Substitutions in a nanobody against a Collinsella DUF2075 protein

The target is a DUF2075 domain-containing protein from an unclassified Collinsella, or possibly one domain of it: MPRYQFGIVDRFEDFCSLQQTKEEEVGLSRMMAGFAWKWETKNNKDAFDIVIEGIPKRWNSTQKDWVNSANAVNEVGCIHTVQGYDLNYGFVILGPDIYYDSNKDAVNVNRANFKDAVAKKKASDDDLQKIIVNAYYVLMTRGMLGTYLYVCDPALKEYLSRYIPAI

The starting binder is a nanobody (VHH): QVQLVESGGGLVQAGGSLRLSCAASGFTLDQSLTAWFRRAPGKEREFVAAIFGDTGNPFYTDSVKGRFTISRDHAKNTVSLQMNSLRPEDTAVYYCATFLFGELKAYWGQGTRVTVSA

Co-folded model of the target and the binder:
């Protein structure tokens, strides 16, 4: 019986391998992240934007219809390139912009690690938290068959593991 | 104020069925992830099943696949766990928990006891 898949993958290498496996099985398996890394490849196509556990990734290379573009499976989308699309599987990176604050027993945002300077300049701390959290919610609900998470902040990974199974 | 109240636990013979209910108040199920966990005597709490409130997409731990079904009812603001083909190893206190994405916070119910006799 097919059923929805949802879980946290501990190692980034395994997260990437699982994404490729789902792409081979059914297609439309896409990696996505919040805007926690600068878009260096906007002006330098030989650069990388995201490095996790020594594995480099690039943001979307096209703006329109990125989900269906030729290199999408090897790139990372943001909320703007995936919003409104249904995917088979979503592979969501919870970046350093979001963390667990054990003193407050709450998830919080790290403004220094949020790389949308315009939104950061205009938003109050409370507004920025809502913006970041809403973006992650949208990302986590794009996959119709499942969603897998990689969590950059170790404390947040531990917190979410109370509610979300490990893979 | 957010509350979760579990009900439906009890004593049942192996092979039988129970339906657990988690009644939510103080929020709607939209933008929530609601899960059932269980804690057997002498064991750590383990994940059983979860459901996204807005999409209704469910997921399960391997040991309950095909036997348990999680569902939600927006009108009653409840999340239910239908447990079929129960086994003695399903004996545990079952807890409902909801993560509210709008608050970035989790809430827990008090638990309901399920005992499956041989």
């Amino acid at each position: 019986m097919p059923r929805y898949q949802f879980g946290i993958v501990d190692r980034f290498e395994d997260f990437c391998s699982l994404q490729q496996t789902k792409e081979e099985e059914v297609g439309l398996s896409r990696m996505m992240a919040g805007f926690a890394w600068k878009w260096e490849t906007k002006n330098n196509k030989d650069a990388f934007d995201i490095v996790i556990e020594g594995i480099p990734k690039r943001w979307n290379s096209t703006q329109k219809d990125w989900v269906n573009s030729a290199n999408a499976v090897n790139e990372v989308g943001c909320i703007h390139t995936v919003q409104g699309y249904d995917l088979n599987y979503g592979f969501v990176i919870l970046g350093p912009d979001i963390y667990y604050d054990s003193n407050k027993d709450a998830v919080n945002v790290n403004r220094a690690n949020f790389k949308d300077a315009v939104a950061k300049k205009k938003a109050s701390d409370d507004d920025l938290q809502k913006i970041i959290v809403n973006a992650y919610y949208v990302l986590m609900t794009r996959g119709m068959l499942g969603t897998y998470l990689y969590v950059c902040d170790p404390a947040l990974k531990e917190y979410l593991s109370r509610y979300i199974p490990a893979i | 104020q957010v509350q979760l109240v579990e009900s439906g636990g009890g004593l049942v013979q192996a092979g039988g069925s129970l339906r657990l209910s988690c009644a939510a108040s103080g929020f709607t199920l939209d933008q929530s992830l609601t899960a059932w966990f269980r804690r057997a005597p002498g064991k750590e709490r383990e994940f059983v099943a979860a459901i996204f409130g807005d999409t209704g997409n469910p997921f399960y731990t391997d040991s309950v696949k095909g036997r348990f079904t999680i569902s939600r009812d927006h009108a009653k603001n409840t999340v239910s766990l239908q447990m079929n083909s129960l086994r003695p190893e399903d004996t545990a206190v079952y807890y409902c928990a909801t993560f509210l994405f709008g608050e970035l916070k989790a809430y827990w119910g008090q638990g309901t006891r399920v005992t499956v006799s041989a």

The site includes helical target residues such as V133, Y137, M140, Y159 and Y163, along with F6 and V107 in strands and Y4 and P165 in loops. The nanobody meets this largely aromatic and nonpolar surface with its three binding loops, CDR1 to CDR3, and part of its framework. Residues are numbered sequentially along each chain, without an antibody numbering scheme. All structures and outcomes here are computed predictions, not measurements. Each step modifies the best design so far and is compared with it.

Step 1 is Q31V in CDR1, where the glutamine rests against target Y137. The modelled interaction gets weaker, and no reliable pose emerges. Valine may be too short or too nonpolar to do the work of glutamine, which stays.

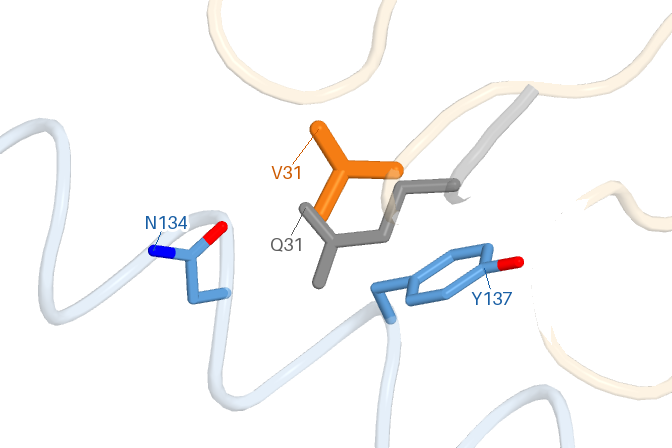
Q31V is shown near target N134 and Y137, with the old side chain in gray, the new one in orange and target residues in blue. Each close-up shows one of several predicted models, with close polar atoms joined by dashes; the description keeps to bonds found in a majority of the models.

Step 2 is P58A in CDR2, where the proline only grazes target Y4. This is a predicted gain, and A58 is carried forward. The contacts do not explain it: alanine also just brushes Y4, while binder A106 loses its backbone hydrogen bond to target Y159 and its packing on Y163. Removing the proline ring may let the CDR2 backbone settle more comfortably.

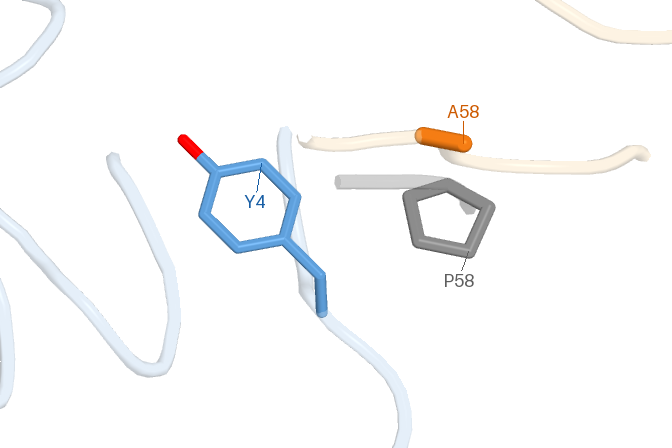
P58A is shown beside target Y4.

Step 3 is D54N+F101Y. In CDR2, D54 packs against target Y137 and hydrogen-bonds to it, while F101 in CDR3 lies on target Y137 and M140. The pair is computed to be strongly unfavorable, leaving no trustworthy pose. Removing the aspartate's charge or bringing a hydroxyl into a nonpolar contact could each be responsible.

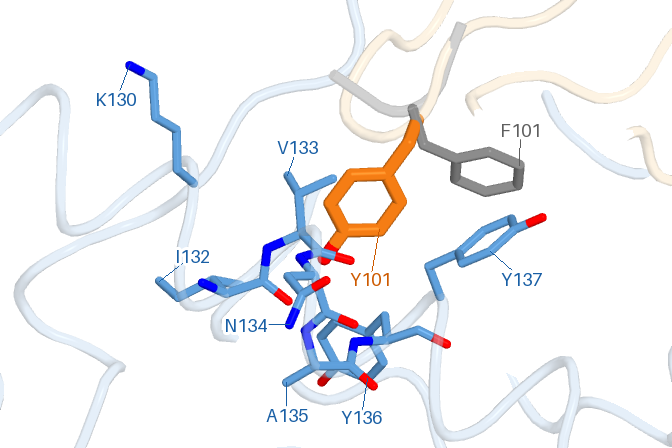
F101Y is overlaid on the earlier design's pose, near target residues including V133, N134 and Y137.

Step 4 is F59Y+L104I. F59 in CDR2 contacts target Y4, F6 and P165, and L104 in CDR3 contacts target V107, N108, Q129 and V133. The result is a large predicted loss, and the binder cannot be placed with confidence. Both substitutions look conservative, but a side chain with several close neighbors may have little room to change shape.

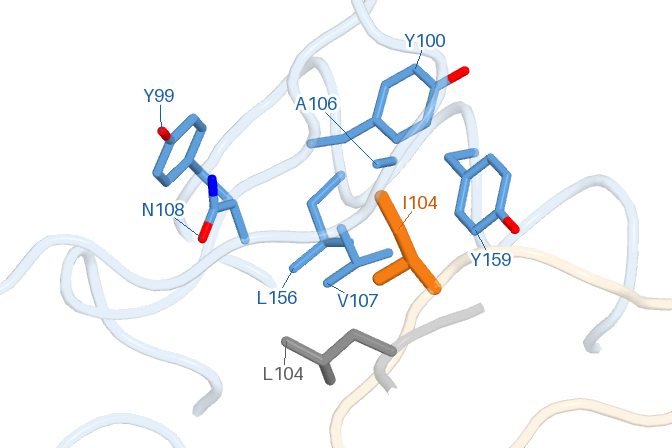
L104I is laid onto the earlier design's pose, near target V107, N108 and Y159.

Step 5, S32L, changes a CDR1 serine that has only a glancing contact with target Y137. It is predicted to diminish binding sharply, and it gives no dependable pose. Since the serine contributes so little direct contact, the larger leucine may act by crowding the nanobody's own loops.

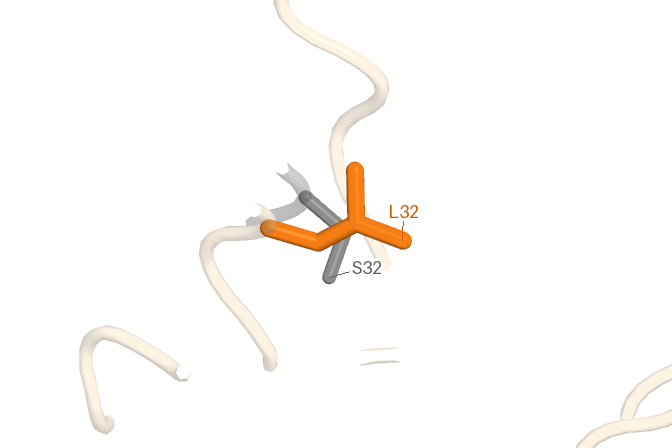
S32L is shown with no target residue close enough to be drawn.

Step 6, A58V, replaces the CDR2 alanine that brushes target Y4. The substitution is predicted to be deleterious, and the pose becomes uncertain. Alanine now ranks above both proline and valine, which suggests a local preference for a small, unbranched side chain.

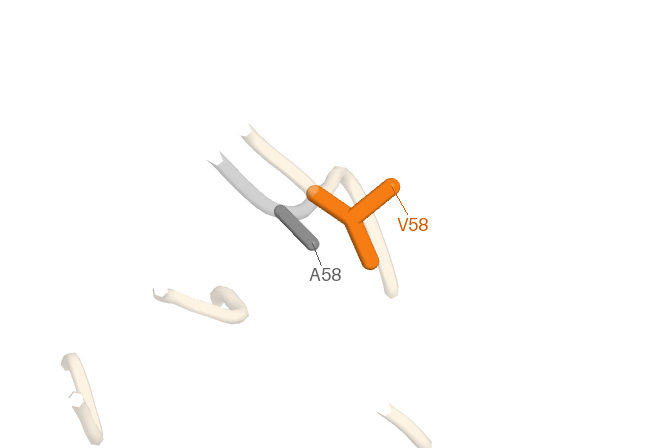
A58V is shown without target residues, as none lies near enough.

Step 7 is N57I+F101M. N57 in CDR2 leans on target Y4, and F101 covers target Y137 and M140. The modelled interaction gets much weaker, with no clear placement of the binder. Isoleucine removes a polar amide and methionine replaces a flat ring with a flexible chain, but their effects cannot be separated here.

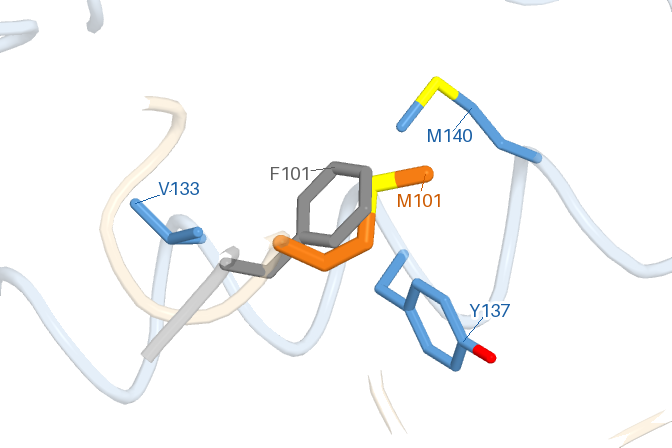
F101M is shown with target V133, Y137 and M140.

Step 8 is Q31N+N57F. In the best design so far, Q31 hydrogen-bonds to target N134 and packs against Y137, while N57 touches target Y4. The combination brings a predicted loss and an unresolved pose. The shorter amide at 31 might fall short of N134, or the ring at 57 might be too bulky.

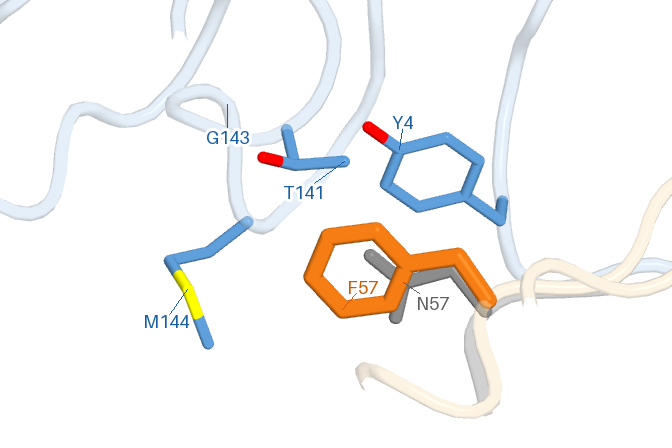
N57F is shown near target Y4, T141, G143 and M144.

Step 9, F59E, replaces the CDR2 ring that sits among target Y4, F6 and P165. It is predicted to be strongly deleterious, and no credible pose results. Glutamate probably gives up aromatic packing while placing a charge where it would be poorly solvated.

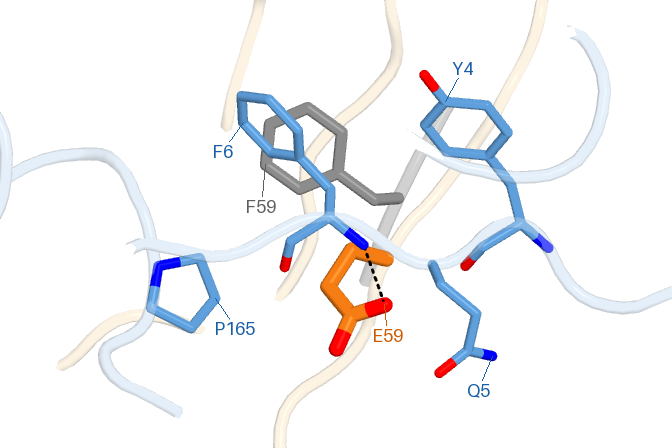
F59E is shown among target Y4, Q5, F6 and P165.

Step 10 is L104I alone, changing the leucine that meets target V107, N108, Q129 and V133. The predicted loss is large, and the new contacts cannot be assigned. This substitution could therefore account for step 4, leaving the effect of F59Y unknown. Isoleucine is as large as leucine but branches closer to the backbone, so shape is the likely problem.

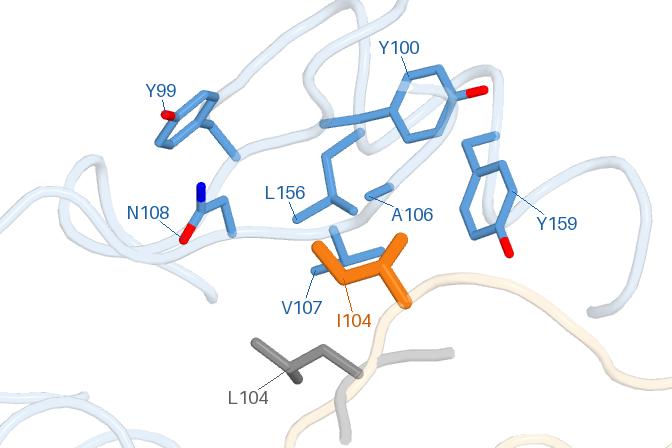
L104I is superimposed on the earlier design's pose, with target V107, N108 and Y159 among its neighbors.

Step 11, N57V+F101Y, alters the asparagine against target Y4 and the phenylalanine against target Y137 and M140. The pair is predicted to diminish binding greatly and yields no reliable structure of the complex. Both variants containing F101Y fare badly, which casts suspicion on the added hydroxyl, although each carries a second substitution.

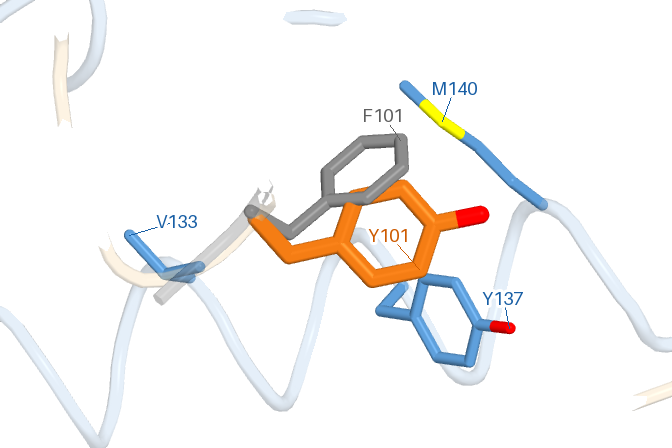
F101Y is placed on the earlier design's pose beside target V133, Y137 and M140.

Step 12 is N57R, a single substitution at the CDR2 contact with target Y4. It is computed to be unfavorable, and the binder's position is left in doubt. A long, charged side chain may suit this spot less well than a compact, neutral amide.

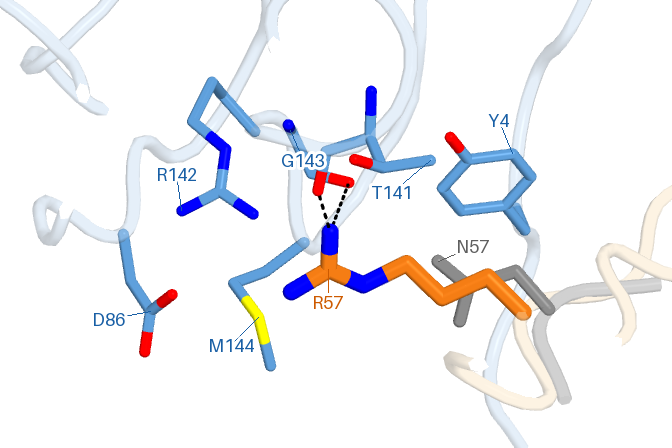
N57R is shown near target residues including Y4, D86, R142 and M144.

Step 13 is S32G+N57H, changing the serine that skims target Y137 and the asparagine that rests on target Y4. The modelled interaction gets far weaker, without a convincing pose. Glycine could loosen CDR1, or histidine could fit poorly beside Y4. The best design so far still carries only P58A.

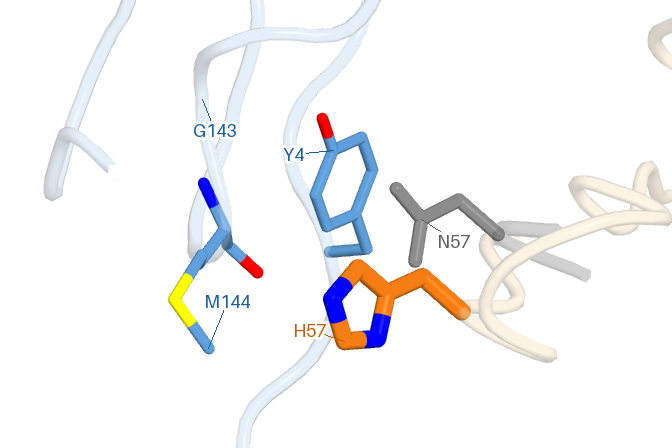
N57H is shown with target Y4, G143 and M144.

Step 14 is Q31R+F99L. Q31 hydrogen-bonds to target N134 and lies against Y137, while F99 in CDR3 only lightly touches target V107 and Y159. The result is a large predicted gain, and both substitutions are kept. R31 retains the glutamine's contacts, and L99 grazes target Y159 and L160. Elsewhere, the backbones of binder L104 and A106 form hydrogen bonds to target Y159, and binder F37 gains packing on target R162, though L104 no longer packs against target Q129. The smaller leucine may let CDR3 settle against Y159, or arginine may serve the CDR1 contact better, but neither can be credited alone.

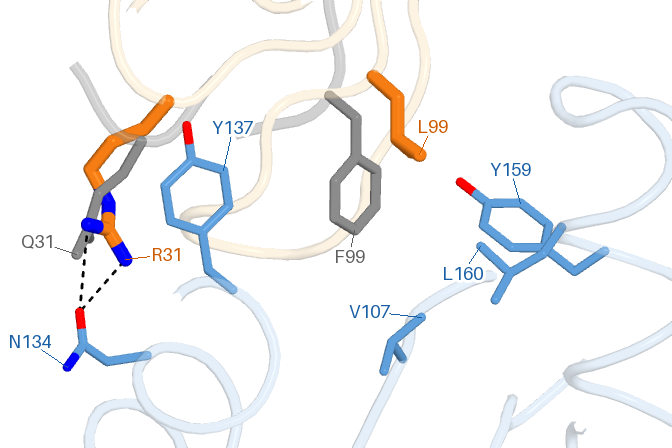
Q31R+F99L is shown with target V107, N134, Y137, Y159 and L160.

Step 15, G102M, adds a side chain to a CDR3 glycine that just reaches target V133. It is predicted to be neutral, so glycine stays. Methionine only skims target K130 and V133, apparently adding too little packing to matter.

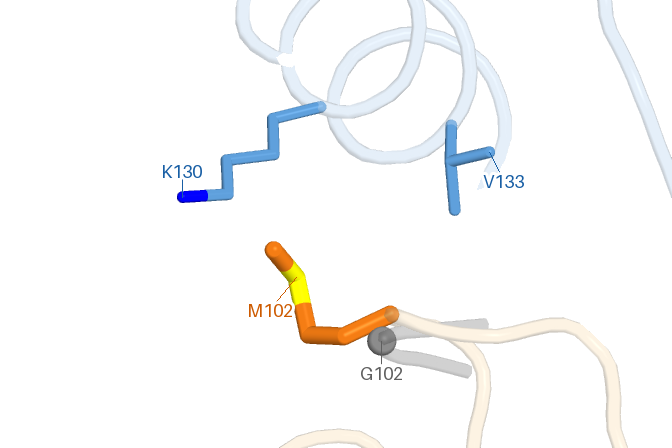
G102M is shown beside target K130 and V133.

Step 16 is A58T, again at the alanine in marginal contact with target Y4. It is computed to be strongly unfavorable. Threonine still only brushes Y4, but contacts shift elsewhere. Binder L33 gains packing on target F6, and binder D62 forms a salt bridge with target R3. Meanwhile, binder F37 and F47 lose their packing on target R162 and P165, respectively, and binder L104 loses its hydrogen bond to target Y159. Like valine, threonine branches next to the backbone, which may disturb CDR2 and alter how the nanobody sits.

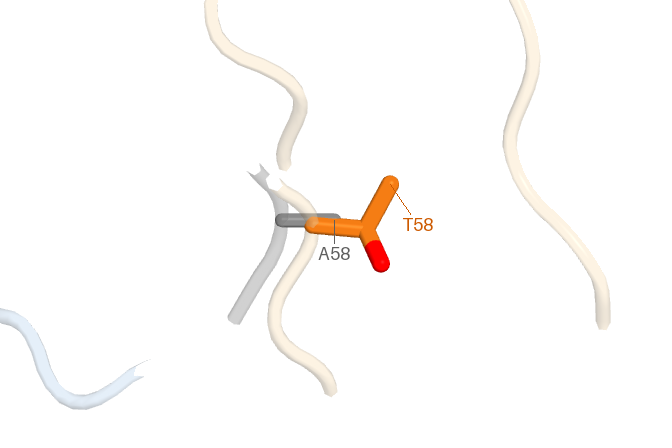
A58T is shown with no target residue within drawing distance.

Step 17, G102P, replaces the glycine at the edge of target V133. It is predicted to boost binding greatly and is carried forward. P102 packs against target K130 and V133 and makes a backbone hydrogen bond to Q129. Binder L33, F52 and F101 also gain packing on target I164, Y137 and V133, respectively. Proline restricts backbone motion, so it probably holds CDR3 in a shape that matches the helix.

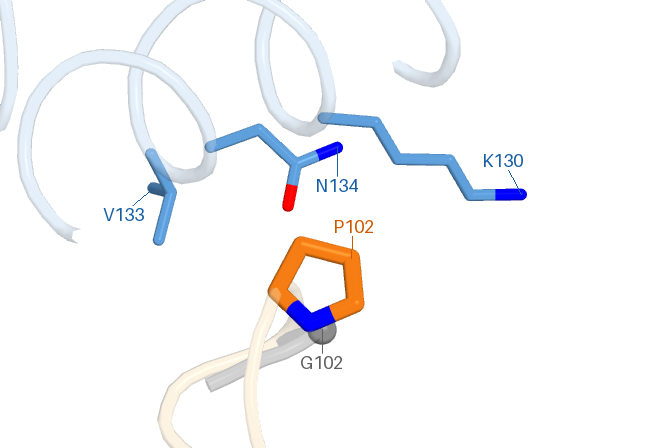
G102P is shown with target K130, V133 and N134.

Step 18, P102Y, replaces the proline that contacts target Q129, K130 and V133. The modelled interaction gets much weaker, and proline stays. Tyrosine merely grazes V133, and the packing that binder L33, F52 and F101 gained in step 17 disappears. Together with the methionine result, this suggests that extra bulk cannot replace proline's compact, constrained shape.

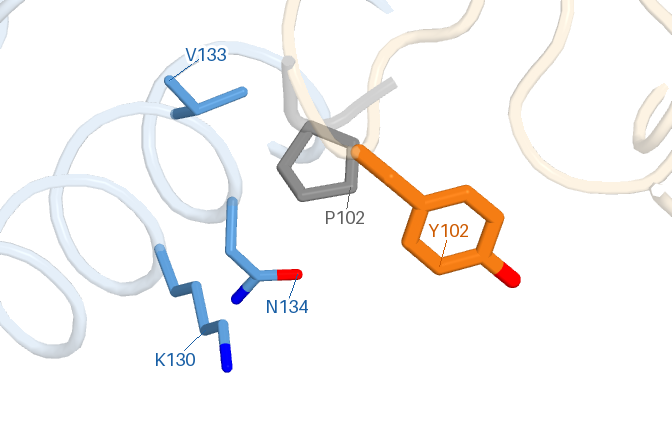
P102Y is shown near target K130, V133 and N134.

The best design overall carries Q31R+P58A+F99L+G102P, with a confidently modelled interface and a large predicted gain over the start: QVQLVESGGGLVQAGGSLRLSCAASGFTLDRSLTAWFRRAPGKEREFVAAIFGDTGNAFYTDSVKGRFTISRDHAKNTVSLQMNSLRPEDTAVYYCATLLFPELKAYWGQGTRVTVSA

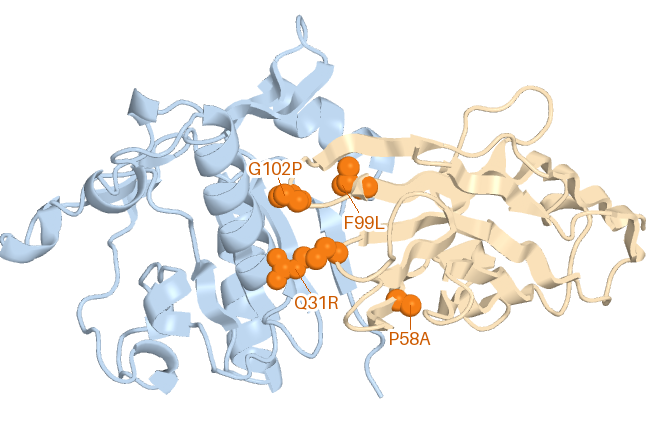
The whole final complex is shown with the target in pale blue, the binder in pale orange and the side chains that differ from the start as orange spheres.

Against this target, the predictions favor closely fitted nonpolar packing, supported by hydrogen bonds. In CDR3, that means phenylalanine at 101 against target V133, Y137 and M140, proline at 102 against target K130 and V133, and leucine at 104 against target V107 and V133. The backbones of binder L104 and A106 bond to target Y159. Arginine at binder position 31, reaching target N134 and Y137, is favored together with leucine at 99.

In CDR2, the predictions favor an aromatic ring at 59 for target Y4, F6 and P165, a compact asparagine at 57 and a small alanine at 58. The best design also keeps the hydrogen bond from D54 to target Y137. Binder L33 and F52 and the framework residues F37, F47 and W108 add hydrophobic packing, although no step tests them.

The predictions argue against valine at binder position 31, a bulky leucine at 32, arginine at 57, proline or a branch next to the backbone at 58, a negative charge at 59, tyrosine in place of proline at 102 and isoleucine at 104. Replacing D54 or F101 also looks risky, though that evidence comes only from paired substitutions. Positions with little direct contact, such as 32 and 58, deserve as much care as the main contacts, probably because they shape the loops that make those contacts.